Biochemist: The target is a CBS domain protein from Bacillota, with this sequence: MIVKDVMSSHVATVNEQDTVSNAAEIMCRHDIGVLPVMKNGNKLVGMLTDRDIVLRCVADKRDQENCKVGEIMTSTTLSIDPNKSLAEALQMMSNHQVKRLAVTENGKLSGIVSLSDIARIRSGAETAKALCEISMP

The starting design is a 76-residue minibinder: SRFSERFRRRAREILRRFGVEDPPEALGLFRAMVRLYEGGAASAEEVLRILRSMGEVDFLIAAALFAAYLEDEEDQ

In silico complex, binder last:
Amino acid sequence: MIVKDVMSSHVATVNEQDTVSNAAEIMCRHDIGVLPVMKNGNKLVGMLTDRDIVLRCVADKRDQENCKVGEIMTSTTLSIDPNKSLAEALQMMSNHQVKRLAVTENGKLSGIVSLSDIARIRSGAETAKALCEISMP
Amino acid sequence: SRFSERFRRRAREILRRFGVEDPPEALGLFRAMVRLYEGGAASAEEVLRILRSMGEVDFLIAAALFAAYLEDEEDQ
Repeated sequence: MIVKDVMSSHVATVNEQDTVSNAAEIMCRHDIGVLPVMKNGNKLVGMLTDRDIVLRCVADKRDQENCKVGEIMTSTTLSIDPNKSLAEALQMMSNHQVKRLAVTENGKLSGIVSLSDIARIRSGAETAKALCEISMP
Repeated sequence: SRFSERFRRRAREILRRFGVEDPPEALGLFRAMVRLYEGGAASAEEVLRILRSMGEVDFLIAAALFAAYLEDEEDQ
């Protein structure tokens, strides 16, 4: 199983200069909890989560209309190719102690893969369980 | 290294029961998941859920190793 099989490929993004309020609106509109953060529209410079907004803006009592995404985001250019294995993704998350990776191909953002996405994979296990039950003598 | 001798003995028993001797992918995966757990990026429950849901033998071996690791940690 590879990263492409489990990644979130419908990717809304935000610019590092956008306000936290704008980012929250995008998250709400797309029903998502994570946004890749871009610089100049094309360079991945970080990741922003709904948890980051709560912990780094709201809890710090910052004004979300004036607080910029770049001020509270997790600054990283860490990414993985969509054709890498899930084991390779988990290894990379382990090495860097992160829960999420941007997925890039040919320098372009293709999606996001997370520990939560990997933990939700059940179709193979469900199929194997059903086949095992049928095959029992 | 950082794993106890009790765990290492238990791990060898697990590998023997799976019919493998030194499975690099399963061992690498086990170590990666231990690091995620110890670093706080994943809970023990999340690690086991990930490892047990893939339906692949290397993940099943890593799951068994991680469970043994947790048991050994509890005795500390």

Where does it sit?

Structural biologist: On a mostly helical site, where target Leu86, Leu90, Leu115 and Ile118 form a hydrophobic patch bordered by polar Ser94 and Gln97. Every structure and binding outcome here is computed, not measured.

Biochemist: The first candidate is I50V+R52Q, in binder helix 3. Ile50 rests against target Leu90, Leu115, Ile118 and Ala119, while Arg52 has no steady contact. Can it out-bind the starting design?

Structural biologist: Yes, it is predicted to, and it becomes the working design. Val50 keeps those partners, and Gln52 grazes target Ala128. Binder Ala41 now meets target Gln97, and binder Glu46 forms a salt bridge with target Lys99. The smaller valine may let the helix settle differently, though this pair alone cannot assign credit.

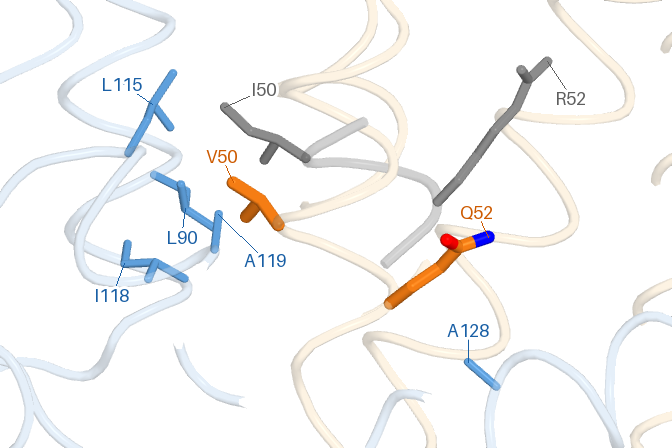
I50V+R52Q near target Leu90, Leu115, Ile118, Ala119 and Ala128, with old side chains gray, new ones orange and target residues blue. Throughout, dashed lines are the polar contacts of just the one model drawn; the text goes by what most predictions agree on, which may be fewer bonds.

Biochemist: Binder Leu29 touches target Leu90, and binder Met54 touches target Met1, Leu86 and Ile121. What consequence does L29Y+M54E have?

Structural biologist: Predicted binding becomes much weaker, with no reliable placement of the binder. A charge among hydrophobic residues is probably costly, and tyrosine may also crowd target Leu90.

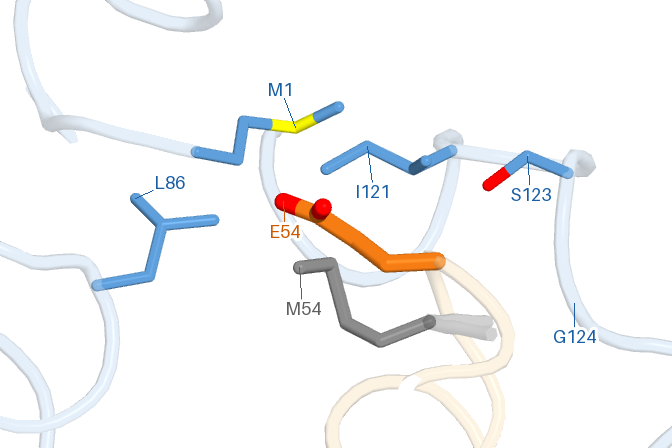
M54E overlaid on the earlier pose, near target Met1, Leu86 and Ile121.

Biochemist: Q52R restores arginine where glutamine grazes target Ala128. Does it improve, impair or maintain binding?

Structural biologist: It likely maintains predicted binding, so Gln52 stays. Arginine only brushes target Gly124, Ala128 and Cys132. That points to I50V as the source of the earlier gain.

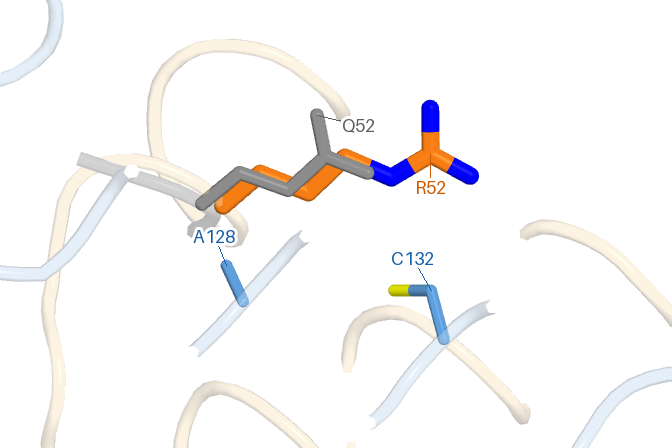
Q52R beside target Ala128 and Cys132.

Biochemist: Binder Leu36 lies against target Ser94 and Leu115, and the binder's loop residue Ala42 skims target Lys99 and Leu115. What is the effect of L36W+A42D?

Structural biologist: Negative, and strongly so in the prediction. No dependable pose emerges. Tryptophan may be too bulky here, but the aspartate could contribute.

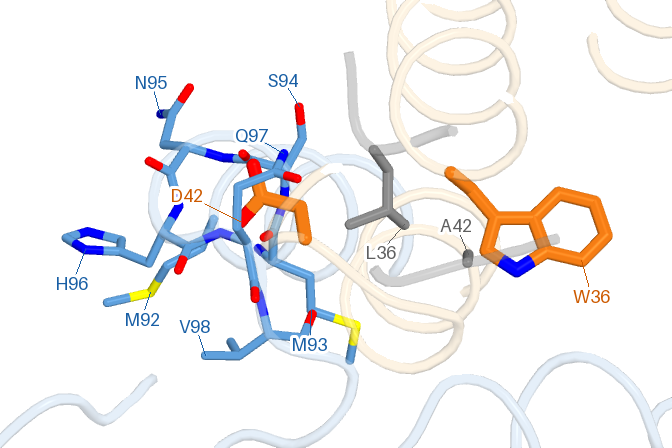
L36W+A42D overlaid on the earlier pose, near target Met93, Ser94 and Gln97.

Biochemist: Binder Arg49 just reaches target Ala119. Does binding rise after R49N?

Structural biologist: No, computed binding stays flat. Asparagine makes the same marginal contact, suggesting that arginine's length and charge add little.

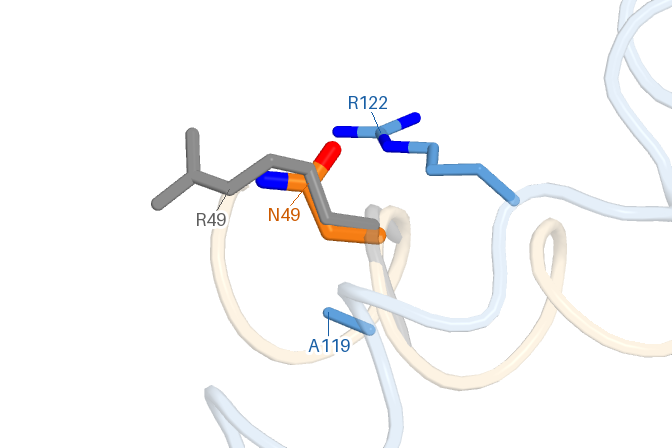
R49N beside target Ala119 and Arg122.

Biochemist: Binder Arg17 hydrogen-bonds to the backbone of target Ser135, and binder Val50 sits among target Leu90, Leu115, Ile118 and Ala119. Does R17Q+V50I hold on as well?

Structural biologist: No, it is expected to hold less well. Gln17 loses the hydrogen bond, Ile50 misses target Leu115, and the contacts gained by binder Ala41 and Glu46 disappear. That fits valine seating the helix better, although the lost hydrogen bond may matter too.

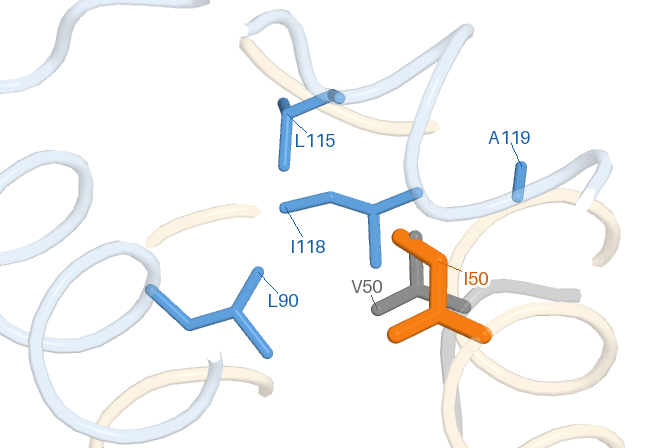
V50I among target Leu90, Leu115, Ile118 and Ala119.

Biochemist: M54V shortens the helix 3 methionine that touches target Met1, Leu86 and Ile121. Can it out-bind the working design?

Structural biologist: Yes, in the prediction it can, and it is carried forward. Val54 keeps only target Leu86, while binder Phe59 gains target Leu86 and Ala87. A compact hydrophobic residue probably leaves room for the aromatic ring to settle against the patch.

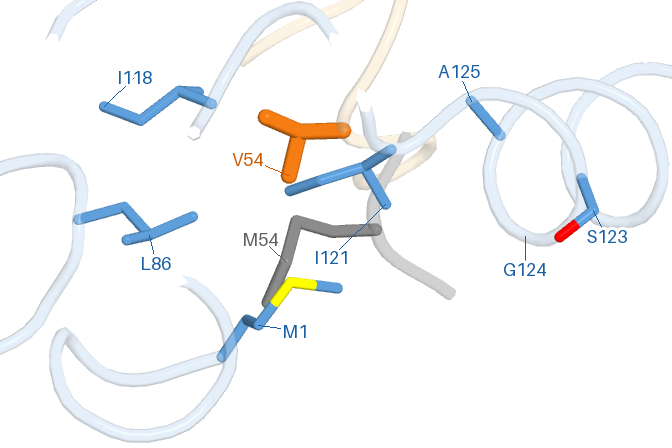
M54V near target Met1, Leu86, Ile118 and Ile121.

Biochemist: Binder Ala32 touches target Gln91, and its backbone hydrogen-bonds to target Ser94. Binder Val50 now contacts target Leu90, Leu115 and Ile118. What does A32V+V50L do to binding?

Structural biologist: Modelled binding becomes far weaker. Both positions keep their partners, with Val32 adding target Leu90 and Leu50 adding target Ala119. However, binder Leu29, Leu36 and Phe59 lose target Leu90, Leu115 and Leu86, respectively. Extra bulk at either position may prop the surfaces apart.

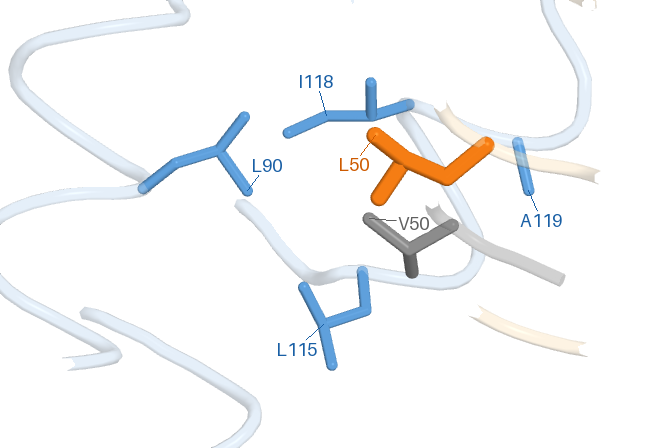
V50L among target Leu90, Leu115, Ile118 and Ala119.

Biochemist: Binder Arg49 skims target Ala119, and Leu60, in binder helix 4, has no stable target contact. What is your estimate for R49H+L60R?

Structural biologist: It likely maintains binding, by the prediction. His49 sits more fully against target Ala119, Arg60 finds no steady partner, and binder Ser53 loses target Ile121. These look like minor peripheral shifts.

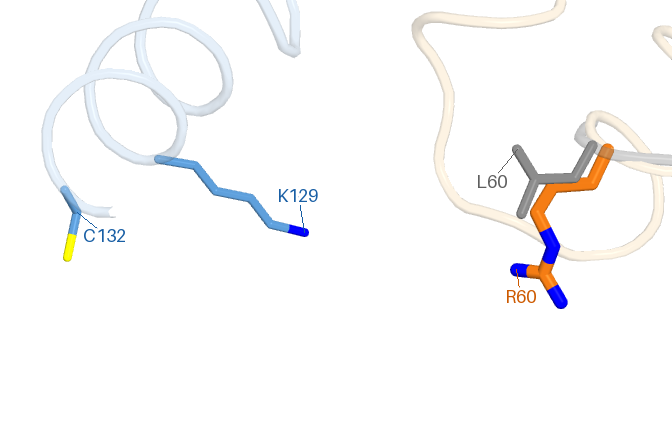
L60R with target Lys129 and Cys132.

Biochemist: R49H+A63H replaces that same arginine near target Ala119, plus a helix 4 alanine without a target partner. The effect?

Structural biologist: Neutral, as computed. His49 again leans on target Ala119, and His63 engages nothing steadily. Closer contact with that alanine apparently buys little.

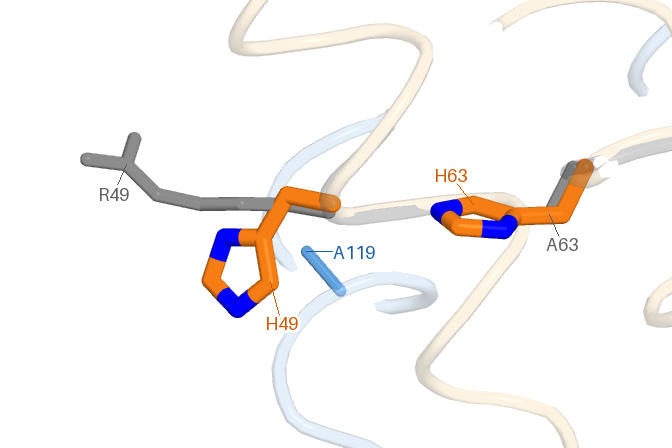
R49H+A63H with target Ala119.

Biochemist: Binder Val47 has no lasting target contact, while binder Ser53 rests on target Ala119 and Ile121. Does binding rise after V47S+S53V?

Structural biologist: No, predicted binding falls. Val53 touches target Ile118 and Ile121, binder Leu29 shifts from target Leu90 to Ala87, and binder Ala41 and Glu46 lose their partners. Val47 may support the binder's own fold in a way polar serine cannot, but neither replacement is isolated.

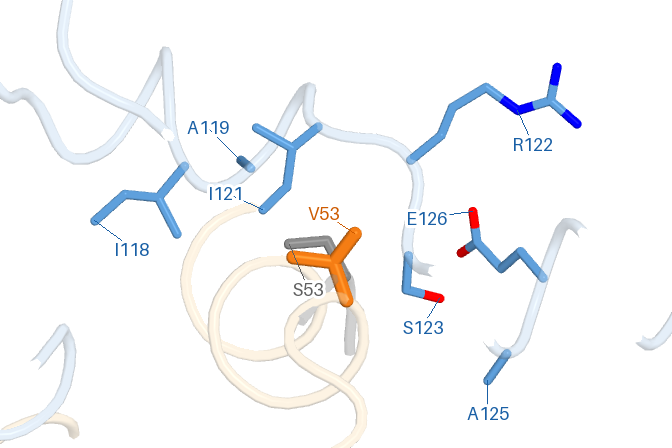
S53V near target Ile118, Ala119 and Ile121.

Biochemist: A41H+S53V changes that serine again, along with the loop alanine touching target Gln97. Does this candidate hold on as well as the working design?

Structural biologist: Yes, just as well in the model. His41 hydrogen-bonds to the backbone and side chain of target Gln97, and Val53 keeps target Ile121. The new bonds may offset losing the salt bridge and binder Val54's contact with target Leu86. The working design stays as it is.

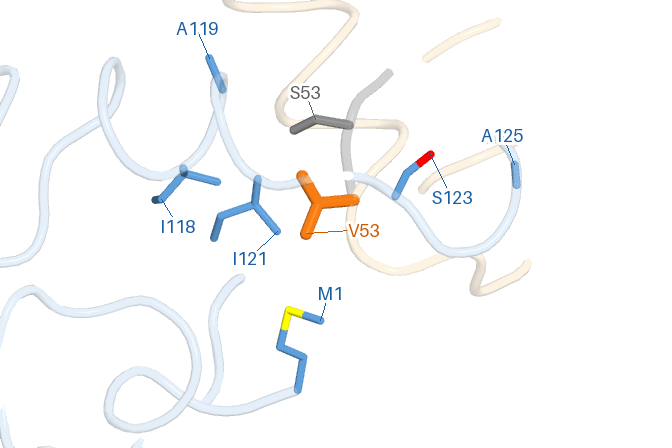
S53V near target Met1, Ile118, Ala119 and Ile121.

Biochemist: Can L60R alone, at a position with no steady target contact, out-bind the working design?

Structural biologist: No, the prediction is a tie. Arg60 also lacks a stable partner, which probably explains it. Binder Val54 slips off target Leu86 without evident cost.

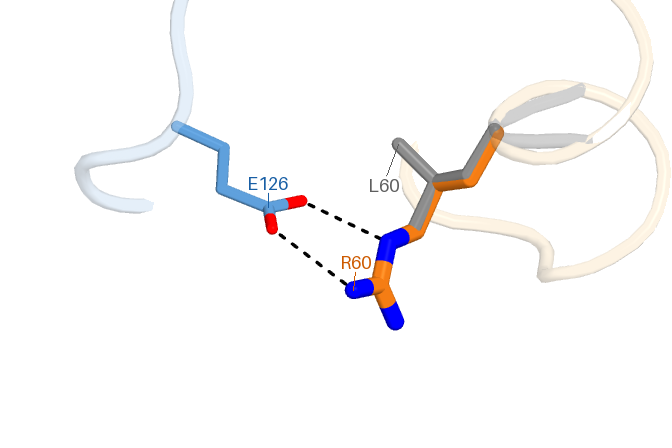
L60R with target Glu126, the old binder overlaid on the new pose.

Biochemist: L60R+D75R makes helix 4 more positive at two positions that do not engage the target. What is the consequence?

Structural biologist: None; predicted binding is unchanged. Neither arginine makes lasting contact, so the added charge seems to go unused.

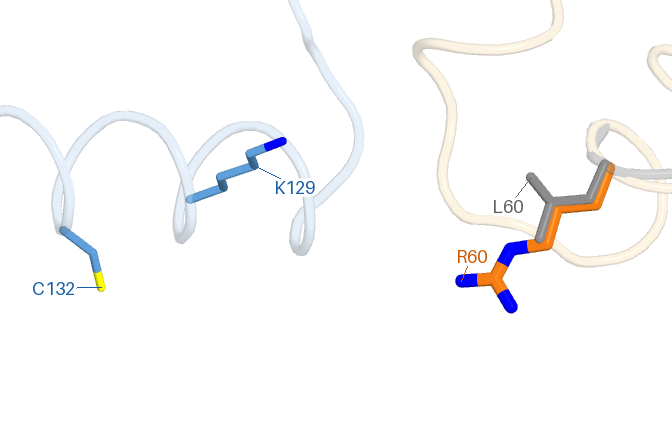
L60R with target Lys129 and Cys132.

Biochemist: Binder Leu36 contacts target Ser94 and Leu115, and binder Ser53 contacts target Ala119 and Ile121. Would L36D+S53F improve, impair or maintain binding?

Structural biologist: It is predicted to impair it severely, leaving no trustworthy pose. Aspartate may bury a charge, and phenylalanine may overfill the serine's space.

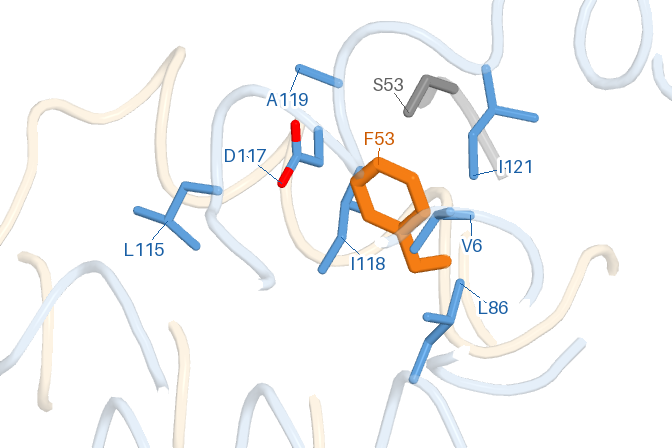
S53F overlaid on the earlier pose, near target Ile118, Ala119 and Ile121.

Biochemist: Binder Glu46 pairs with target Lys99, and binder Val50 nestles against target Leu90, Leu115 and Ile118. A verdict on E46K+V50Q?

Structural biologist: Negative, by a wide computed margin, and the binder's placement is uncertain. Lysine would face a like charge, and glutamine would put a polar amide on the hydrophobic patch. Either could be responsible.

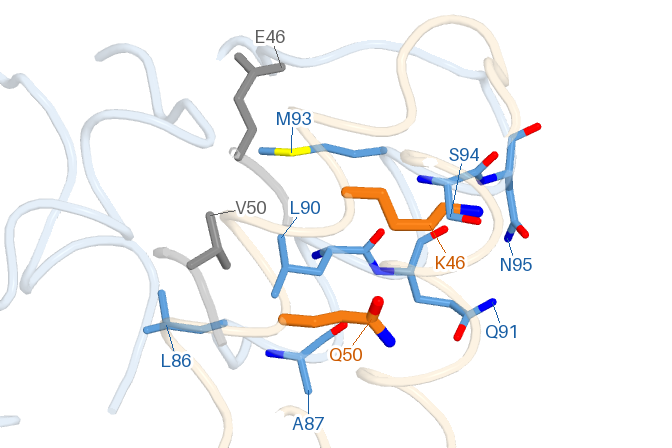
E46K+V50Q overlaid on the earlier pose, with target Leu86, Leu90, Met93 and Ser94.

Biochemist: Binder Ala32 meets target Gln91 and Ser94, while binder Phe59 covers target Leu86, Ala87 and Leu90. Does binding rise after A32R+F59L?

Structural biologist: No, modelled binding falls sharply, without a convincing bound arrangement. Arginine may not fit the alanine's close quarters, and leucine offers less surface than the ring.

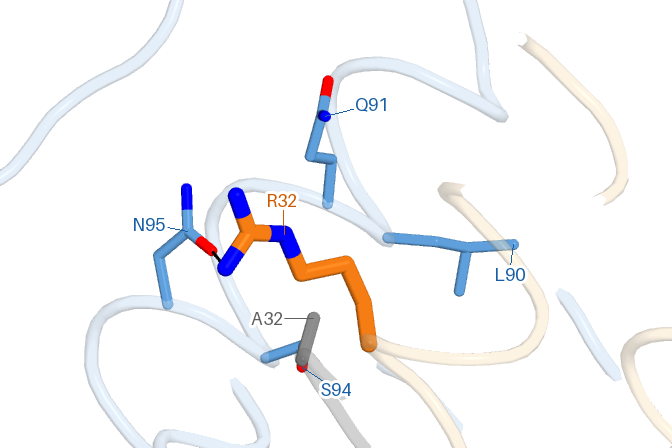
A32R near target Leu90, Gln91, Ser94 and Asn95.

Biochemist: M33I+F59M replaces that ring and the binder methionine that also touches target Leu90. Does it hold on as well?

Structural biologist: No, it is predicted to hold far less well, and its contacts cannot be read reliably. Both replacements remain hydrophobic, so shape probably matters at one or both positions.

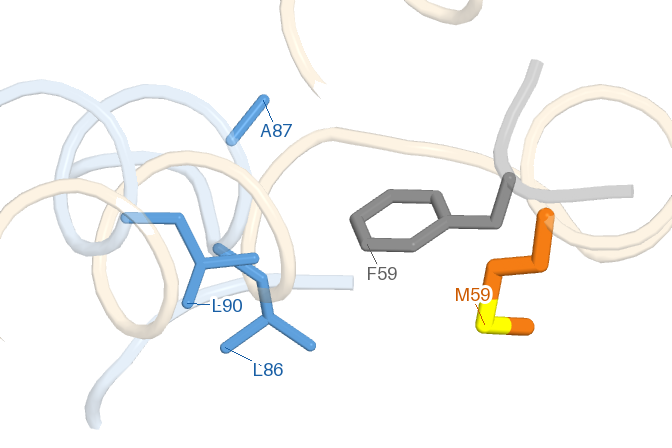
F59M overlaid on the earlier pose, near target Leu86, Ala87 and Leu90.

Biochemist: L36N changes only the helix 2 leucine against target Ser94 and Leu115. Can it out-bind the working design?

Structural biologist: No, it falls far short in the prediction, with no settled pose. Asparagine is close to leucine in size but polar, suggesting that this position needs hydrophobic character. The tryptophan and aspartate candidates also fit a preference for a medium-sized nonpolar residue.

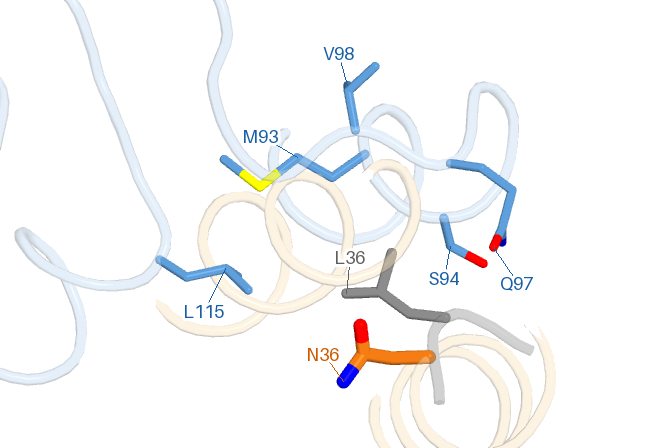
L36N overlaid on the earlier pose, near target Met93, Ser94 and Leu115.

Biochemist: Which design comes out best overall?

Structural biologist: The one carrying I50V+R52Q+M54V, predicted to bind far better than the start, with a confidently modelled interface: SRFSERFRRRAREILRRFGVEDPPEALGLFRAMVRLYEGGAASAEEVLRVLQSVGEVDFLIAAALFAAYLEDEEDQ

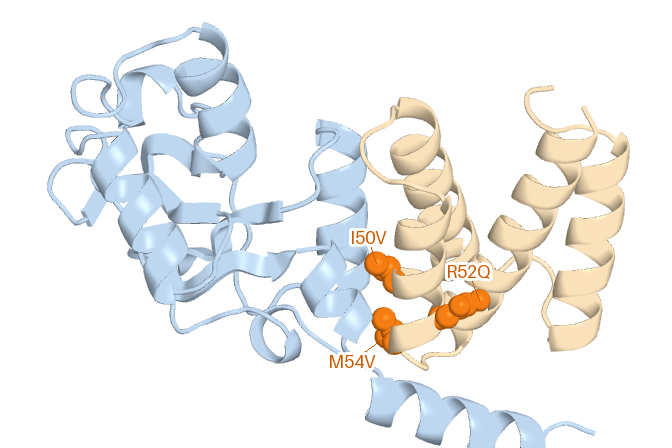
The final complex, with the target pale blue, the binder pale orange and the side chains changed by I50V+R52Q+M54V as orange spheres.

Biochemist: So what does this target want from a binder?

Structural biologist: The predictions favor a closely fitted hydrophobic face over target Leu86, Leu90, Leu115 and Ile118. On the binder, that means compact valines at 50 and 54 and leucine at 36. Leu29, Met33, Phe59 and the small Ala32 complete that face, though the evidence for each comes from paired replacements.

At the rim, binder Arg35 hydrogen-bonds to target Ser94 and Gln97, binder Glu56 to the backbone of target Met1, and binder Glu46 pairs with target Lys99, a bridge that one tied candidate does without. Binder positions 49, 52, 60, 63 and 75 tolerate the replacements tried but gain nothing.

The predictions argue against polar or charged residues at binder positions 36, 50 and 54, and against extra bulk at 32, 36 and 50. On this patch, a smaller hydrophobic side chain that lets its neighbors settle can do better than a larger one that touches more.